A phenylalanine, set beside a leucine on one of the target's helices, marks the site studied here. The target is a MerR family transcriptional regulator from Phenylobacterium, possibly just one domain of it, and the binder is a 63-residue minibinder with two helices. Every structure and binding effect below is computed, and none is measured.

Target sequence: MLGRRGETLHHLPRLGFADACRLFGMTPRALRFYEEKGLIEARRDRLNHRYYDGWTRQKLAWISRLRSVSLSLRDIRQVLEAEQRAGAGSQTALRKLLVRREELAKELAAVDALIPALQGETGGEAAAA

Starting binder: EEEEESSFSSGSDYYYLKLLARFYKEKARRSPPGSPEARRNRRNAKHFLKRALELARRMRRRQ

Predicted starting complex, target first:
Amino acid sequence: MLGRRGETLHHLPRLGFADACRLFGMTPRALRFYEEKGLIEARRDRLNHRYYDGWTRQKLAWISRLRSVSLSLRDIRQVLEAEQRAGAGSQTALRKLLVRREELAKELAAVDALIPALQGETGGEAAAA
Amino acid sequence: EEEEESSFSSGSDYYYLKLLARFYKEKARRSPPGSPEARRNRRNAKHFLKRALELARRMRRRQ
Repeated sequence: MLGRRGETLHHLPRLGFADACRLFGMTPRALRFYEEKGLIEARRDRLNHRYYDGWTRQKLAWISRLRSVSLSLRDIRQVLEAEQRAGAGSQTALRKLLVRREELAKELAAVDALIPALQGETGGEAAAA
Repeated sequence: EEEEESSFSSGSDYYYLKLLARFYKEKARRSPPGSPEARRNRRNAKHFLKRALELARRMRRRQ
């Protein structure tokens, strides 16, 4: 089933473009964009169709996970580099997510401040919603 | 088939195993019912889900 020496991805057949989109929840446009930006590299088969090897699939898994919380491509690249260089992707991602959390908290506070101000401007019934 | 190797990147592996489980579950649904393809895809889905749950249990024990 899976490779015995920790090579869990060798069981999968060559992952083509359409299957990669389904597996990682990505649109075709997004997947091509990540290739264009150099985050991933597609291999080509004999018929010139894109496919993705095991390491690229690991990169796509990271991209999928971090994009779901809107981490920037620059930050995602740093996570991928840290994982490749030292296996430190999780540690690096955690550090960046803590920063992202603080950014979101500030944004939430600003929204929270604006809502009652606008409620006061509309008066009365608007405050019941 | 010894699973006593030093740990791999456990958090990212858990996430990826869950993606694989879902992927094969959906692939089984698209396969002809009762076909060998459908059975293979369901088997793979169950396998990757088991692997994910097993990894999650190991991560909790270390804490």

Each trial mutates the current lead, which at first is the starting binder.

## Trial 1

Problem: Choose one label for S9N, F23W and N44D together: beneficial, detrimental or neutral.

Solution: Detrimental, by prediction. The binder's Phe23, in helix 1, rests against target Asp19, Arg22 and Leu23, while its Ser9 and Asn44 have no lasting contacts. The variant cannot be placed reliably. Tryptophan may be too bulky, but no mutation is tested alone. All are dropped.

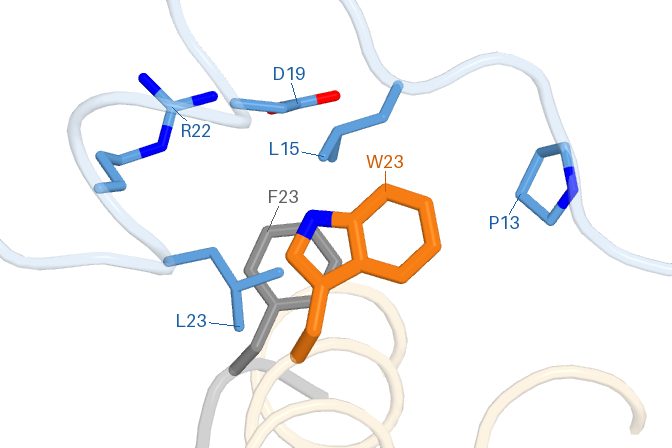
F23W near target Asp19, Arg22 and Leu23, with the old side chain gray, the new one orange and target residues blue. Throughout, dashed lines are the polar contacts of just the one model drawn; some don't hold up in repeat predictions, and the text doesn't count them.

## Trial 2

Problem: Is N44Y an upgrade?

Solution: Yes, a predicted upgrade. The binder's Asn44, in helix 2, has no steady partner. As the binder shifts, tyrosine settles against Leu9 and Leu12 in a target loop, probably because its broad ring can cover nonpolar surface that a short amide cannot. This variant becomes the current lead.

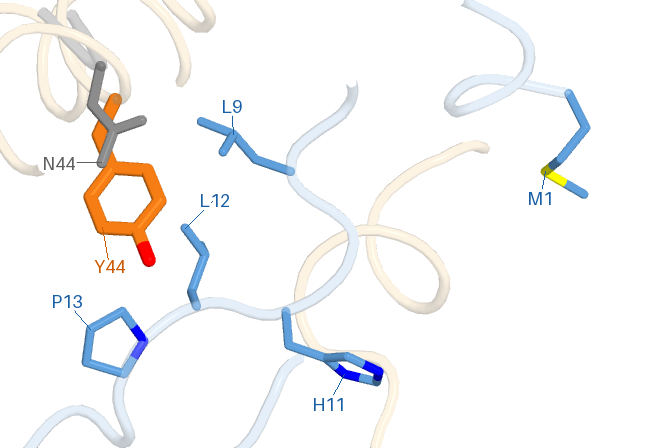
N44Y with target Leu9, Leu12 and Pro13.

## Trial 3

Problem: Is this binder improved by R30D?

Solution: It appears not; predicted binding hardly changes. The binder's Arg30, in helix 1, lies near another positive charge, target Arg22. Aspartate forms a salt bridge there instead, as does binder Glu26 in the shifted complex. Competition from water may make these pairings worth little. R30D is not kept.

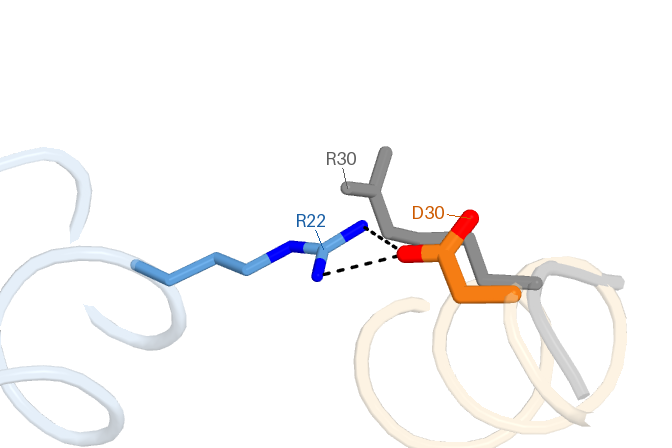
R30D with target Arg22.

## Trial 4

Problem: Should I worry that Y24W, H47F and R51F might wreck binding?

Solution: Yes, binding is predicted to worsen greatly. At binder position 24, tryptophan presses on target Leu12 and Pro13, which tyrosine only grazes. In helix 2, however, His47's contact with target Leu9 gives way to Phe47 brushing target Gly3, and position 51 stays unengaged. The binder moves, and its Tyr44 loses target Leu12. The weakened hold on these leucines may explain the result, though no single mutation can be blamed. All are discarded.

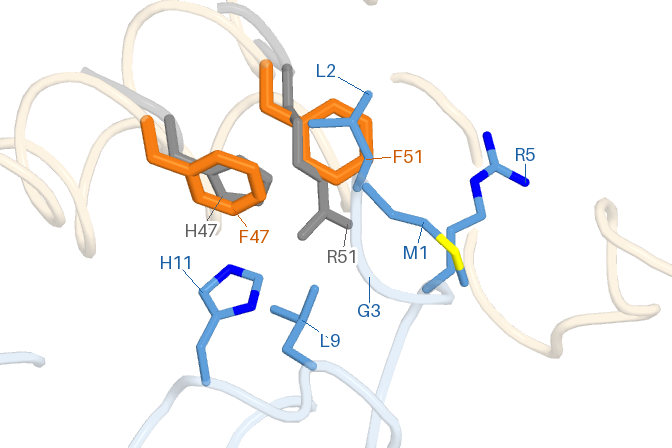
H47F and R51F with target Gly3, Leu9 and His11.

## Trial 5

Problem: Characterise the binding outcome of L19V.

Solution: Severely impaired binding is predicted. The binder's Leu19, in helix 1, lies against target Phe24, and with valine no dependable binding arrangement emerges. Valine is shorter and less favorable in helices, so it may fail to reach the ring or may unsettle the helix. Leucine stays.

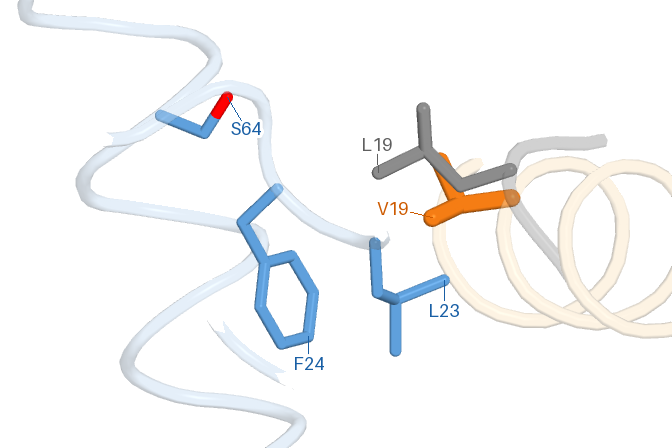
L19V with target Leu23 and Phe24.

## Trial 6

Problem: What happens to binding in the Y44S variant?

Solution: It likely goes down. Serine gives up the tyrosine's packing against target Leu9 and Leu12. The binder shifts, its Tyr15 gaining a hydrogen bond to the backbone of target Arg65 while its Lys27 loses a salt bridge to target Asp19. Like asparagine, serine seems too small and polar for this spot. Tyrosine stays.

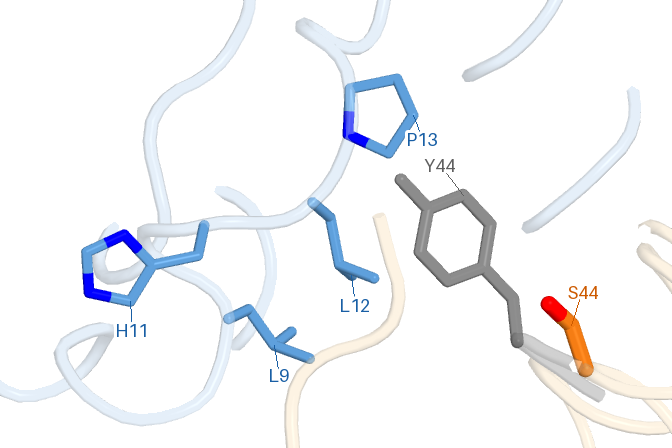
Y44S with target Leu9, Leu12 and Pro13.

## Trial 7

Problem: Are Y16L, F48Y and K50R together beneficial, detrimental or neutral?

Solution: Beneficial, by prediction. At binder position 16, leucine keeps the contacts with target Phe24 and Arg57 and trades target Ala61 for Gln58. In helix 2, Tyr48 only skims target Leu12 and Arg57, whereas Phe48 sits firmly on that leucine; position 50 remains free.

The binder also resettles. Its Asp13 hydrogen-bonds to target Gln58, its Leu19 reaches target Leu23 and its Tyr24 meets target Pro13, although its Tyr15 loses a hydrogen bond to target Ser64. A smaller residue at 16 may seat helix 1 better, but the credit cannot be divided. All three enter the current lead.

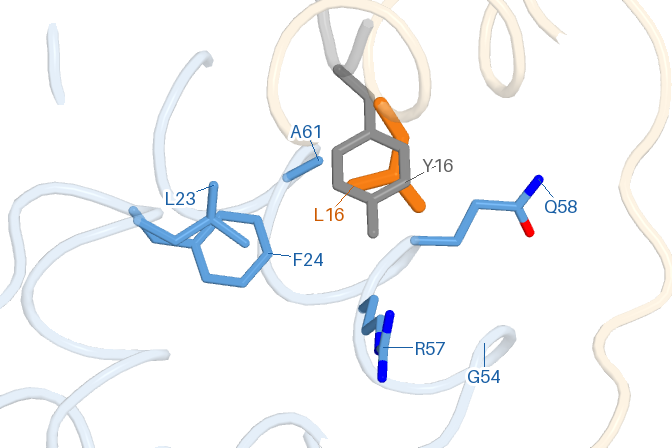
Y16L with target Phe24, Arg57, Gln58 and Ala61.

## Trial 8

Problem: Is the combination of E4D, L16F and R43D an upgrade?

Solution: No, a large predicted downgrade, with no trustworthy placement on the target. Of the replaced binder residues, only Leu16 has steady contacts, with target Phe24, Arg57 and Gln58. Phenylalanine might crowd them, yet earlier leads accommodate tyrosine here, so size is an incomplete explanation and the aspartates may contribute. None is kept.

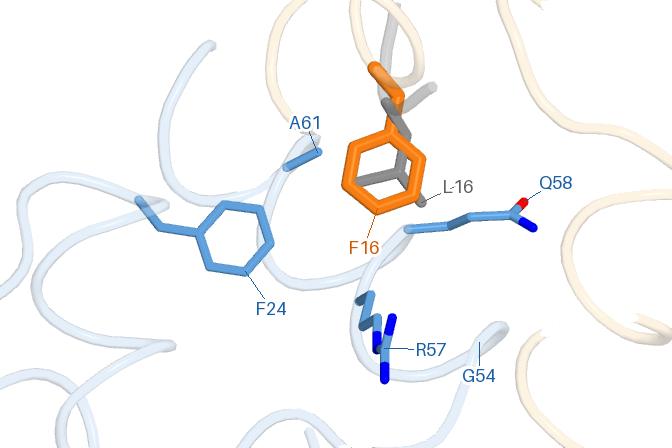
L16F with target Phe24, Arg57 and Gln58.

## Trial 9

Problem: Is this binder improved by D13Q?

Solution: It appears so; predicted binding strengthens. The binder's Asp13, early in helix 1, hydrogen-bonds to target Gln58, which glutamine merely brushes. The gains lie nearby: the backbone of binder Ser9 hydrogen-bonds to target Glu83, and binder Ser12 exchanges packing on target Trp62 for hydrogen bonds to Trp62 and Glu83. Binder Lys27 also no longer sits close to target Arg22. Removing a negative charge may ease the approach to the glutamate. D13Q joins the current lead.

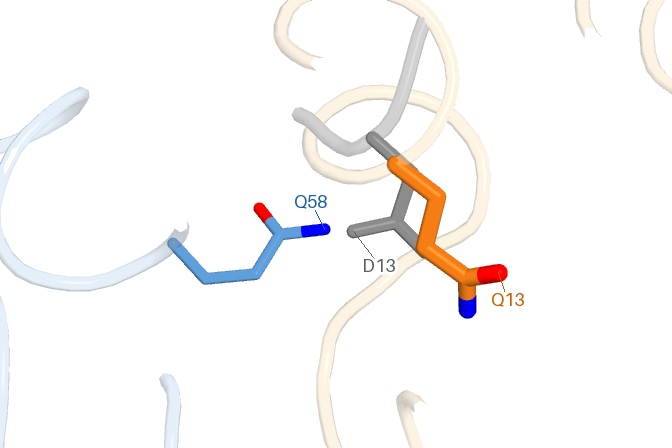
D13Q with target Gln58.

## Trial 10

Problem: Could E3D, S7P and A56L spoil binding?

Solution: No, they seem to leave predicted binding alone. In the binder's opening loop, shortening Glu3 to aspartate forfeits a salt bridge with target Arg57. Pro7 leans on target Trp55, replacing serine's faint contacts with that residue and Glu83, Gln84 and Gly87. Binder position 56 stays out of contact. Loss and gain may cancel, or both may be minor. The current lead stands.

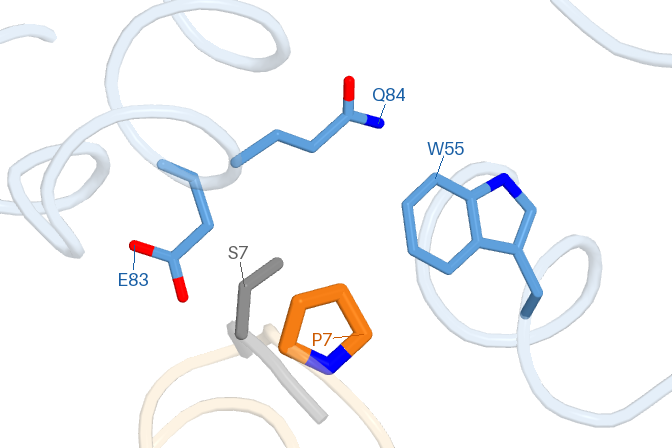
S7P with target Trp55, Glu83 and Gln84.

## Trial 11

Problem: Characterise the binding outcome of Q13F, Y24F and Y48F.

Solution: Strongly impaired binding is predicted. Binder Phe13 packs against target Gln58, and Phe24 of the binder keeps tyrosine's contact with target Pro13. However, binder position 48 loses target Leu12, which Tyr48 contacts in the current lead, and binder Ser12 switches its hydrogen bond from target Glu83 to Gln58. These losses may matter, but Phe48 does reach that leucine in earlier leads, so the culprit is unclear. All three are dropped.

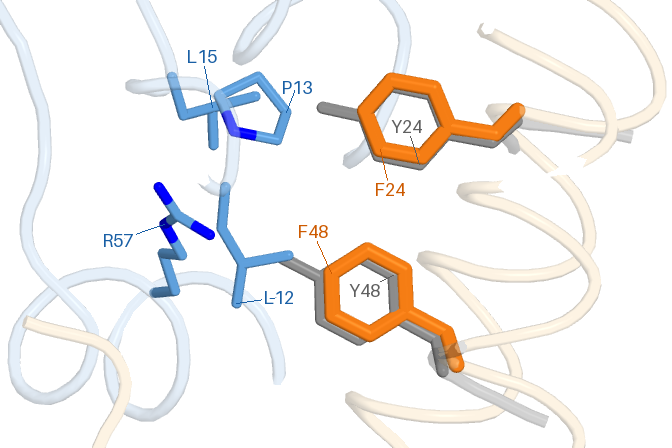
Y24F and Y48F with target Leu12, Pro13 and Arg57.

## Trial 12

Problem: What happens to binding in the E2D variant?

Solution: It likely stays put. The binder's Glu2 has no steady partner, while Asp2 makes a backbone-to-backbone hydrogen bond with target Gly54. Pinning a loose chain end may cost as much as the bond returns. E2D is not adopted.

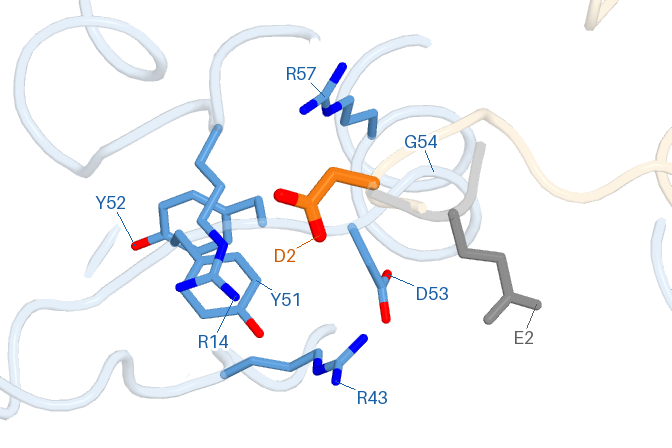
E2D with target Asp53, Gly54 and Arg57.

## Trial 13

Problem: Is R42L beneficial, detrimental or neutral?

Solution: Neutral, by prediction. Neither arginine nor leucine at this position in binder helix 2 engages the target, so the added hydrophobicity presumably has nothing to act on. Arginine stays.

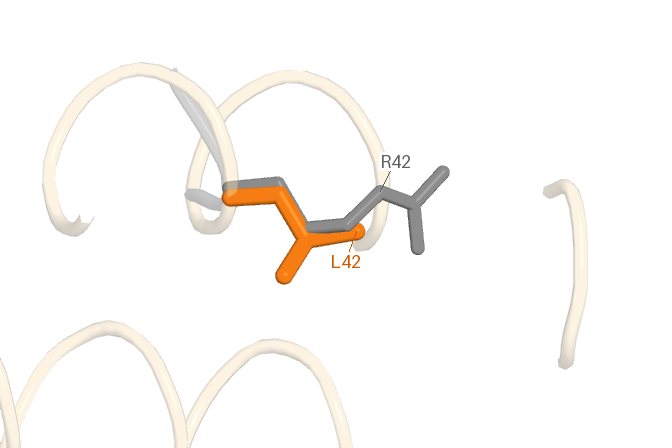
R42L, with no target residue close enough to be drawn.

## Trial 14

Problem: Is E54R an upgrade?

Solution: No, more of a predicted sidegrade. This position in binder helix 2 has no target partner before or after, which probably explains why even a charge reversal is tolerated. Glutamate stays.

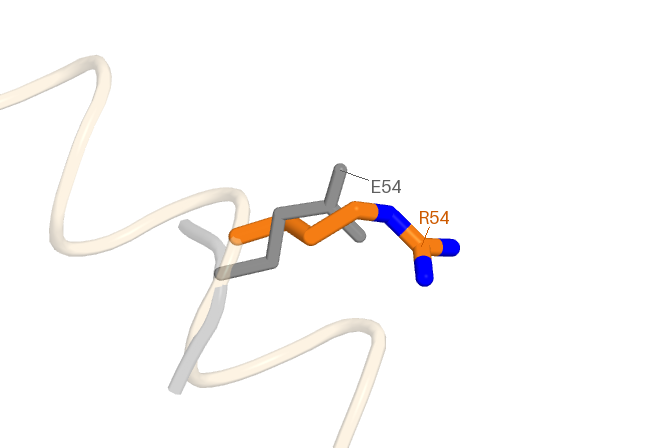
E54R, with no target residue near enough to show.

## Trial 15

Problem: Is this binder improved by E1F, Y15L and F23I?

Solution: It appears not; predicted binding worsens sharply, and no reliable complex emerges. In the current lead, Glu1 only grazes target Leu12 and Arg14, but Tyr15 covers target Ala61 and Arg65, and Phe23 covers target Asp19, Arg22 and Leu23. Flat rings suit arginine side chains, so removing both from helix 1 is a plausible cause, though neither change is isolated. All are discarded.

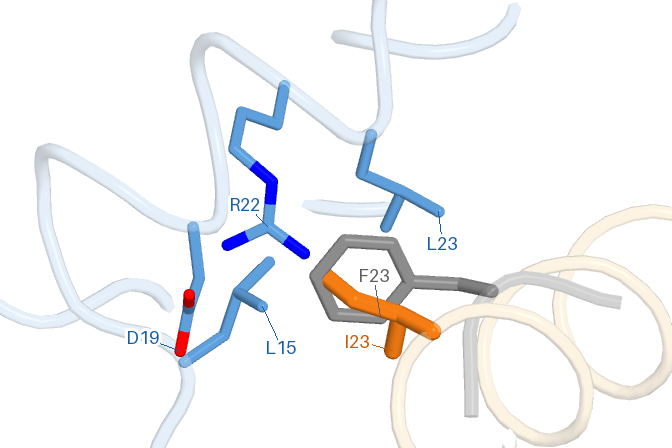
F23I with target Asp19, Arg22 and Leu23.

## Trial 16

Problem: Should I worry about E3D, E4M and K27R?

Solution: No, predicted binding is about the same. Binder Asp3 again lacks the salt bridge to target Arg57 and only brushes target Trp55, while position 4 remains unengaged. Binder Arg27 preserves lysine's salt bridge to target Asp19 but approaches the like-charged target Arg22. The loop's salt bridge seems dispensable. None is kept.

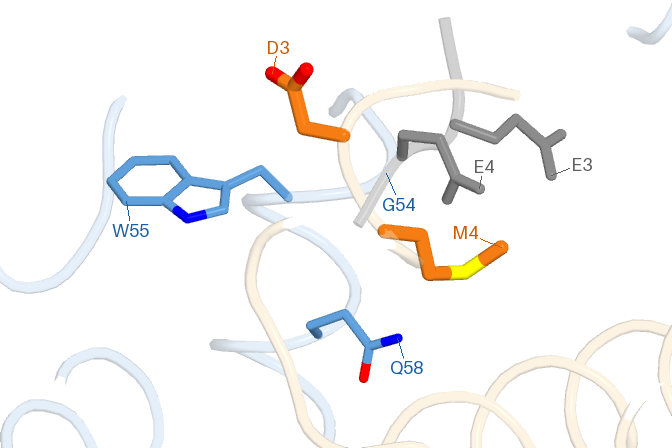
E3D and E4M with target Gly54, Trp55 and Gln58, the old binder overlaid on the new pose.

## What this target wants

The best design comes from trial 9 and carries D13Q, Y16L, N44Y, F48Y and K50R. Its predicted binding is far better than the starting binder's, and its interface is modelled with confidence.

Final binder: EEEEESSFSSGSQYYLLKLLARFYKEKARRSPPGSPEARRNRRYAKHYLRRALELARRMRRRQ

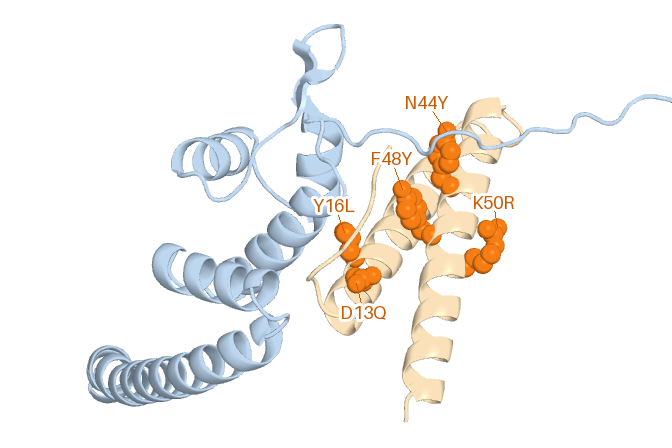
The whole final complex, with the target pale blue, the binder pale orange and side chains that differ from the start as orange spheres.

The predictions favor a nonpolar face on binder helix 1, with Leu16, Leu19 and Leu20 gathered around target Leu23 and Phe24. The binder's Tyr15 and Phe23 flank them, lying against target Arg65 and Arg22 respectively, and its Lys27 pairs with target Asp19. For the target loop bearing Leu9, Leu12 and Pro13, the predictions favor a large ring at binder position 44, supported by Tyr24, His47 and Tyr48.

At the other end of the site, binder Phe8 nestles against target Trp55 and Trp62, while binder Ser9 and Ser12 hydrogen-bond to target Glu83. Here, neutral glutamine is favored over aspartate at binder position 13.

The clearest changes to avoid are valine at binder position 19 and small polar residues at 44. Replacing binder Tyr15, Phe23, Tyr24 or His47 looks risky, although that evidence comes only from combined mutations. Extra salt bridges to target Arg22, the changes tried at the binder's acidic tip, and substitutions at its positions 42 and 54 bring no predicted gain.